# Mutations in a minibinder against a Trichophyton SSCRP protein

The surface that the binder covered on the Trichophyton SSCRP protein comprised β-strands rich in aromatic side chains, neighbouring loops bearing prolines and acidic residues, and part of the hydrophobic N-terminal segment.

Target sequence: MRFFLASLLLAAAALVSADSGDKIGTLHTDRNCEPEGIDLFDNECTPNPGGSINLAVAGAVCYGFPDEACNEPTTTPDGVQFNNGCDSLDGLEGGDHFLKCFGGN

Starting design, a 63-residue minibinder: QKKIKLSRRMRLLLMRIIMKVPKEQAKYINKAINSGYVSEEFLEELKKNFPEEYRELIELQKQ

Folding the sequences together gives this model.
Amino acid sequence: MRFFLASLLLAAAALVSADSGDKIGTLHTDRNCEPEGIDLFDNECTPNPGGSINLAVAGAVCYGFPDEACNEPTTTPDGVQFNNGCDSLDGLEGGDHFLKCFGGN
Amino acid sequence: QKKIKLSRRMRLLLMRIIMKVPKEQAKYINKAINSGYVSEEFLEELKKNFPEEYRELIELQKQ
């Protein structure tokens, strides 16, 4: 199945206002979540620093992307699961310069 | 037009569909994920092209 018709374009365009989620953690160039990181928000495309993720929520599923709009995911269809606390970003492979995470459960 | 709010599970299901479609179509689905809502028109196209995924999405909406 390779068709999504132009009608999806109209539906997507009608939803231009973002419903950004809460802060779910931080991303770090350091592999041990030190020192300061960049803020990570639910459903928000964010530069991947490549070191570690420190989740403030119970869990999140993350996807990696080579593009700054997070349009072309390179991660497996189920994503990469992270749990509360500090963990390595090594699981987001494939030259993923950006990531997007879905947290809050 | 009625808009349907996307839960976390619904967004994850849409991510699986993004992996199956050409880049141009994935872009439109990604915009829906980013906004957190989809229209009834989007759901009708999903039902036509991805009927199994549509059924899963509707079940998740009921939760």

All structures and changes in binding described here were computed, and none was measured. In each trial, a script mutated the best design so far, the incumbent, and the variant was compared with it.

## Trial 1: L12P and S35E

Together, L12P in helix 1 and S35E in helix 2 were predicted to diminish binding. Neither the starting design nor the variant could be placed reliably on the target, so contacts offered no explanation. Proline tends to disrupt helices, but its effect could not be separated from that of the glutamate.

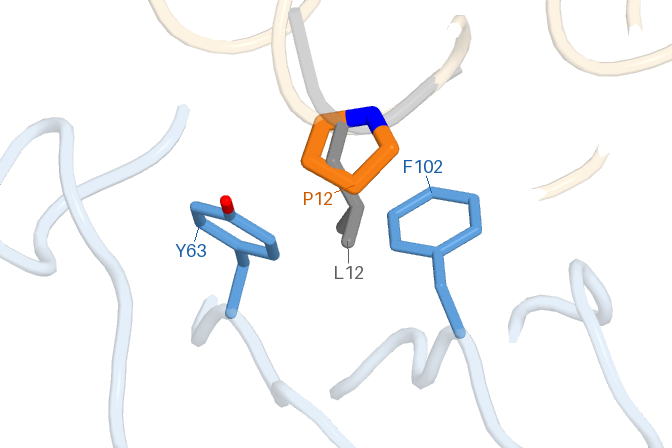
L12P near target Tyr63 and Phe102, with the old side chain gray, the new one orange and target residues blue. Throughout, dashed lines are the polar contacts of just the one model drawn; the text follows the consensus of the predictions, so the two can differ.

## Trial 2: R8Y

R8Y gave a predicted loss. It exchanged a flexible cation in helix 1 for an aromatic ring, but with both binding modes uncertain, no contact could be held responsible.

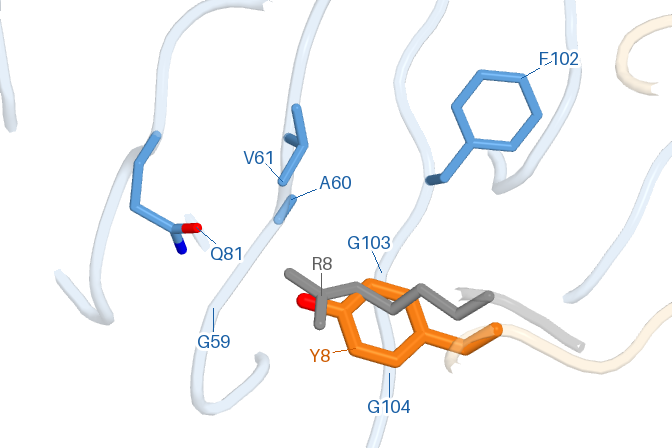
R8Y with target residues including Val61, Phe102 and Gly103.

## Trial 3: Y37L

With Y37L, predicted affinity was lower. This strand position in the binder lost its ring and hydroxyl group. The binder's placement remained unresolved, as did the cause.

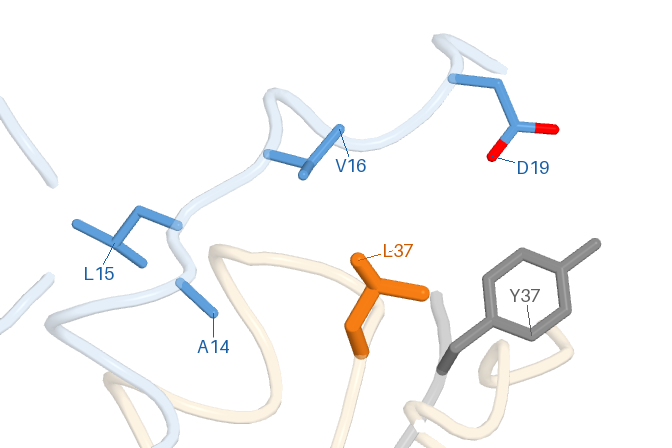
Y37L with target Ala14, Leu15, Val16 and Asp19.

## Trial 4: Q25R

Q25R left predicted binding essentially unchanged. Adding a positive charge to helix 2 did not settle the binder on the target, and the starting design remained the incumbent.

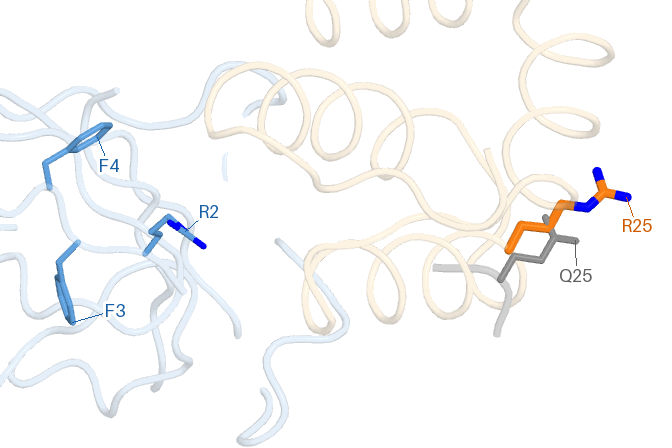
Q25R with target Arg2, Phe3 and Phe4.

## Trial 5: I18M

I18M was predicted to boost binding greatly and became the incumbent. The binder now adopted a well-defined position, with Met18 in helix 1 resting against target Asn71 and Pro73. Methionine is longer and more flexible than β-branched isoleucine and favors helices more, which may have helped it fit against this loop.

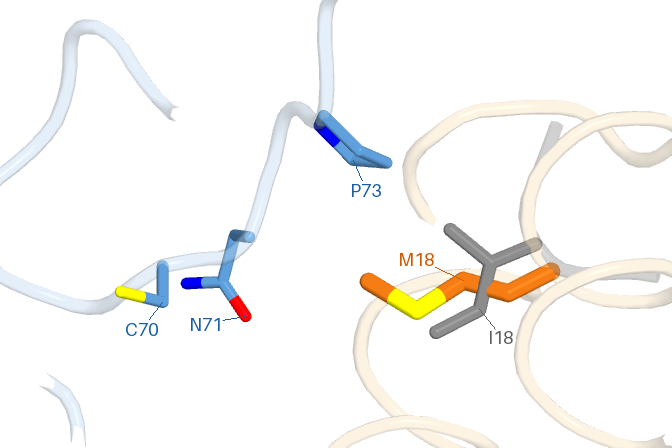
I18M with target Cys70, Asn71 and Pro73.

## Trial 6: R16L

R16L brought a large predicted loss. Binder Arg16, in helix 1, had lain against target Pro77, whereas the leucine variant had no dependable binding mode. Target Asp78 adjoins that proline, so a purely hydrocarbon side chain may have been a poor match for this partly polar edge.

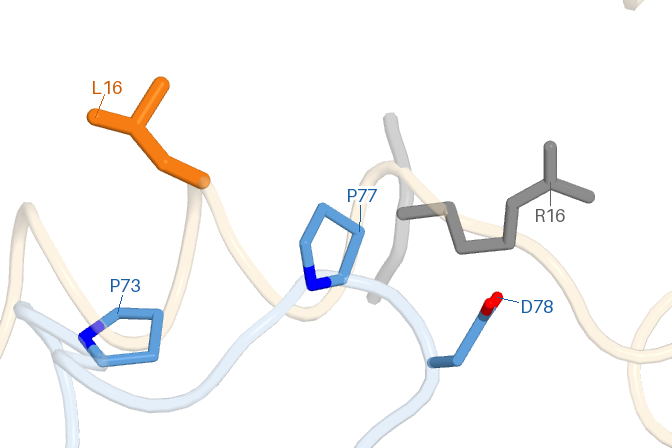
R16L with target Pro73, Pro77 and Asp78.

## Trial 7: M15Y

Predicted affinity was much lower with M15Y. Binder Met15 had nestled among target Tyr63, Phe65, Pro73 and Phe102, and with tyrosine the complex became poorly defined. A rigid ring with a polar tip probably could not fit a hydrophobic site to which methionine could conform.

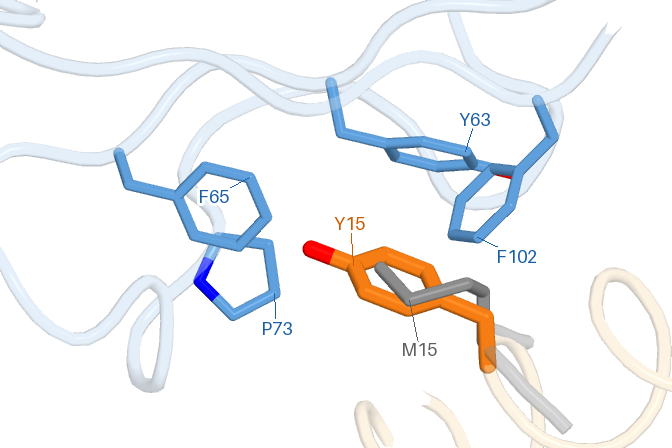
M15Y with target Tyr63, Phe65, Pro73 and Phe102.

## Trial 8: R11K

R11K produced a large predicted gain and was carried forward. In helix 1, Arg11 had formed a salt bridge with target Asp42 and leaned on target Phe102. Lysine kept the Phe102 contact but paired with target Asp19 instead. Binder Tyr28 also gained contact with target Leu8, and binder Glu45 with target Phe3. The new pairing may have seated the binder better against the target's N-terminal segment.

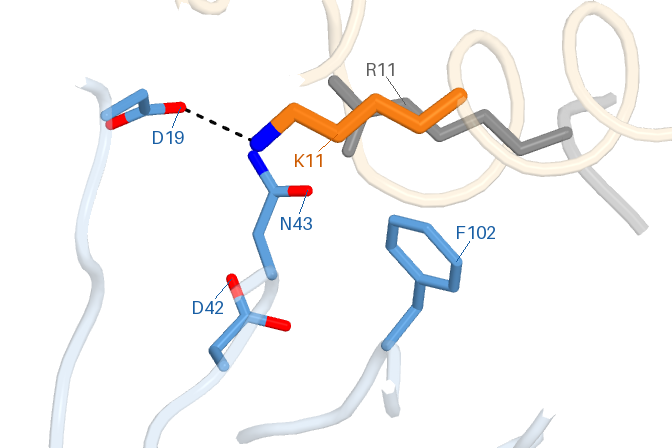
R11K with target Asp19, Asp42, Asn43 and Phe102.

## Trial 9: R8I and V21A

Combining R8I with V21A was predicted to diminish binding sharply. Binder Arg8 had lain across target Phe102 and Gly103, while Val21, in a binder loop, only grazed target Phe4. The variant could not be positioned with any certainty. Given the R8Y result, the loss of a long, charged side chain was a plausible cause, although V21A could have contributed.

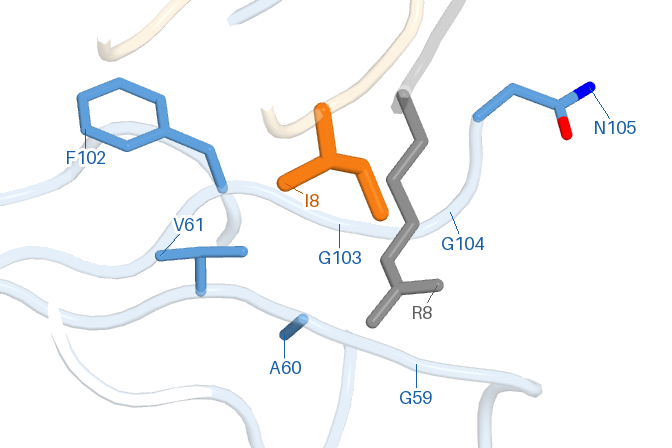
R8I with target residues including Val61, Phe102 and Gly103.

## Trial 10: Y28L and I33Y

Y28L and I33Y, both in helix 2, together led to a large predicted loss. Binder Tyr28 had contacted target Leu8 and Leu9. Binder Ile33 had touched target Phe102 and hydrogen-bonded through its backbone to target Asn43. No reliable arrangement survived the changes. Crowding at position 33 or reduced contact at position 28 could each have been responsible.

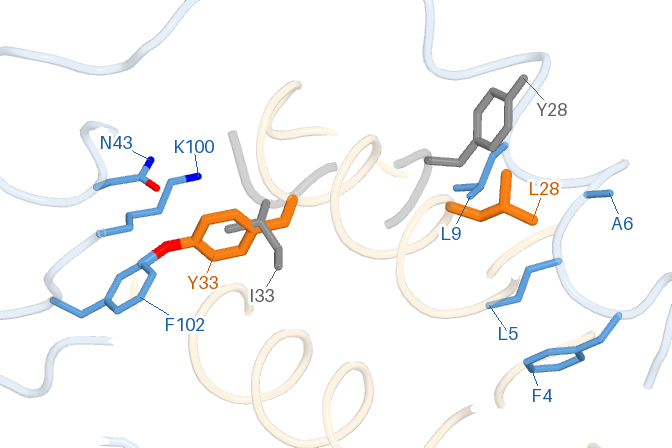
I33Y and Y28L with target residues including Phe4, Leu9, Asn43 and Phe102.

## Trial 11: M19V and Y28H

M19V with Y28H was predicted to boost binding, and both mutations entered the incumbent. In helix 1, Met19 had contacted target Pro73, Thr76 and Pro77; valine kept the prolines and exchanged Thr76 for Tyr63. Binder His28 met target Phe4 in place of Leu8 and Leu9.

Elsewhere, binder Lys20 reached target Pro77, while binder Leu12, Met15 and Ser35 lost contact with target Tyr63, Pro73 and Leu15, respectively. The smaller side chains may have allowed a better overall fit, but neither mutation could be credited alone.

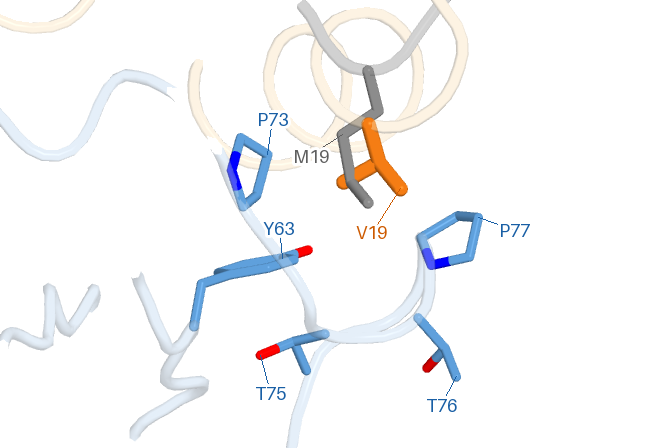
M19V with target Tyr63, Pro73, Thr75, Thr76 and Pro77.

## Trial 12: E45N

E45N made no appreciable difference to predicted affinity and was not retained. Glu45, in helix 3, had touched target Phe3, whereas asparagine found no lasting partner. Binder Arg8 gained a hydrogen bond to the backbone of target Gly104. Either the Phe3 contact mattered little or the changes offset one another.

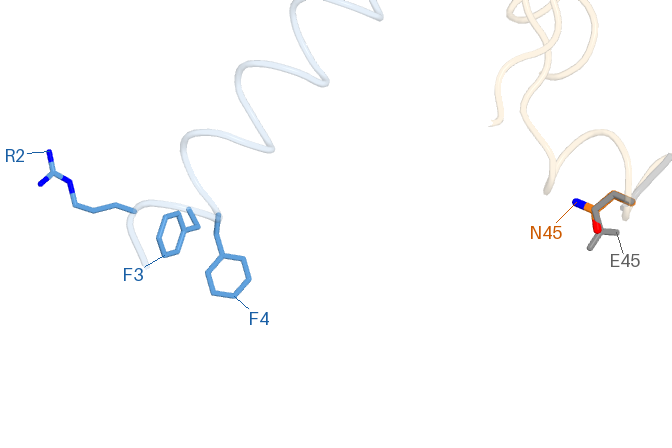
E45N with target Arg2, Phe3 and Phe4.

## Trial 13: R16H and H28W

With R16H and H28W, predicted binding stayed about level, and the incumbent stood. Binder His16 preserved the contact with target Pro77 and added a hydrogen bond to target Asp78. Binder Trp28 lost the contact with target Phe4, and binder Arg8 again bonded to the target's Gly104 backbone. Set beside R16L, this suggested that position 16 needed a polar group rather than arginine specifically, although the paired mutations might have masked each other.

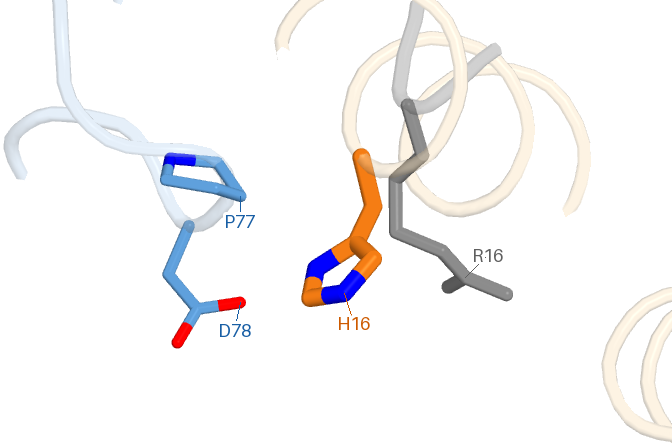
R16H with target Pro77 and Asp78.

## Trial 14: L12F

A large predicted loss followed L12F. Binder Leu12 had sat against target Val61 and Phe102. Phenylalanine kept Val61 but left Phe102 for target Tyr63 and Asp78, suggesting that the ring fitted poorly and was displaced toward an acidic residue. The hydrogen bond from binder Arg8 to the target's Gly104 backbone reappeared but did not compensate.

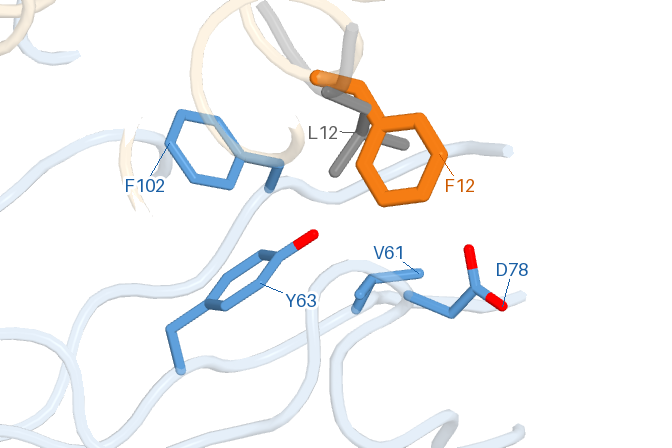
L12F with target Val61, Tyr63, Asp78 and Phe102.

## Trial 15: K27E

K27E was predicted to be roughly neutral and was not adopted. Lysine and glutamate at this helix 2 position both rested against target Asn71, so the contact apparently did not depend on the sign of the charge.

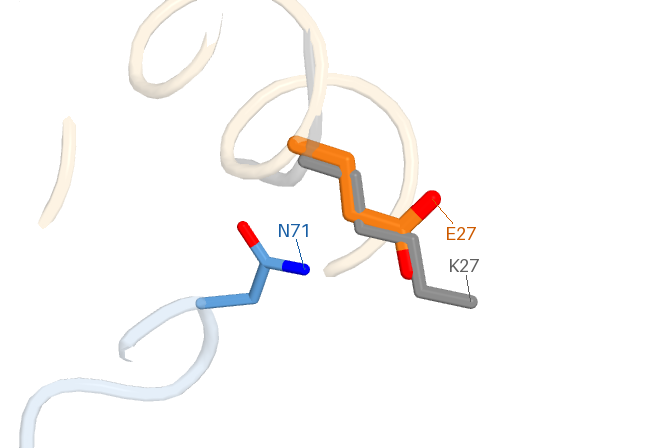
K27E with target Asn71.

## Trial 16: I29F

Predicted affinity scarcely moved with I29F, leaving the incumbent in place. Ile29, in helix 2, had no persistent target partner, while phenylalanine reached target Phe4. Binder His28 gained contact with target Leu8, but binder Lys27 lost target Asn71. The added hydrophobic contact thus brought no net benefit.

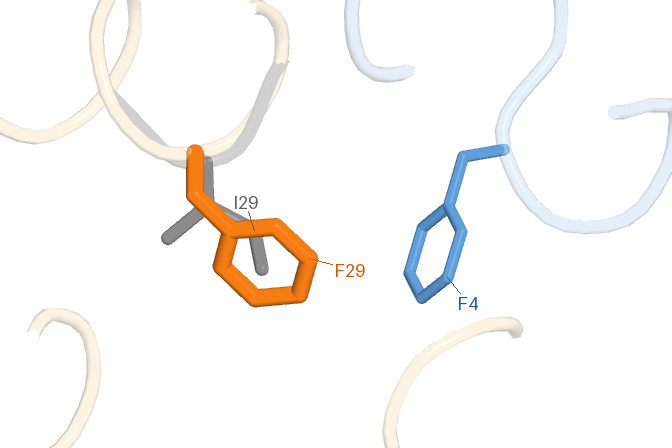
I29F with target Phe4.

## The final design

The best design came from trial 11 and carried R11K, I18M, M19V and Y28H. Its predicted affinity was far higher than that of the starting design, and its modelled interface was well defined.

Final sequence: QKKIKLSRRMKLLLMRIMVKVPKEQAKHINKAINSGYVSEEFLEELKKNFPEEYRELIELQKQ

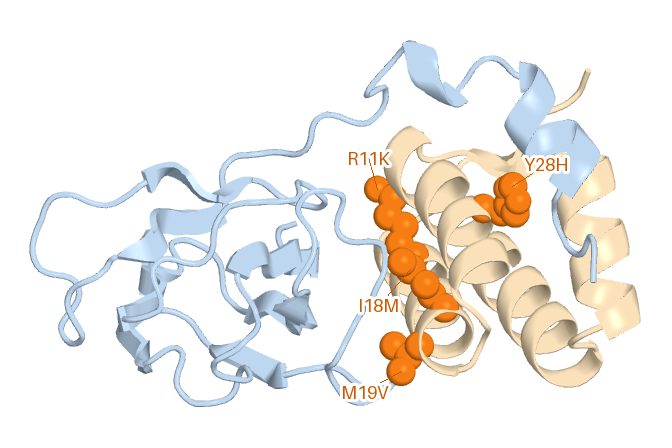
The final complex, with the target pale blue, the binder pale orange and side chains that differ from the start as orange spheres.

## What the predictions favored

Helix 1 carried the hydrophobic centre of the interface. The predictions favored aliphatic or flexible side chains there: Leu12 against target Val61 and Phe102, Met15 against target Tyr63, Phe65 and Phe102, and Met18 against target Asn71 and Pro73. Binder Val19 fitted beside target Tyr63 and the loop prolines, though it was introduced only alongside His28. Around this centre, the predictions favored lysine at binder position 11 to pair with target Asp19, arginine at 8, and a hydrogen-bonding side chain at 16.

Helix 2 supplied polar contacts. Binder Lys23 formed a salt bridge with target Glu72. Binder Asn30 hydrogen-bonded to target Asn71, Lys100 and the backbone of Ala69 and Cys70, and binder Asn34 to target Lys100 and the Asp19 backbone. These residues were never varied, so their importance remained untested. Binder Ile33 lay against target Phe102 and was changed only within a pair.

The predictions argued against aromatic replacements at binder positions 8, 12 and 15, and against leucine at 16 or 37. Positions 25, 27, 29 and 45 tolerated the mutations tried, but none of these gave a predicted gain.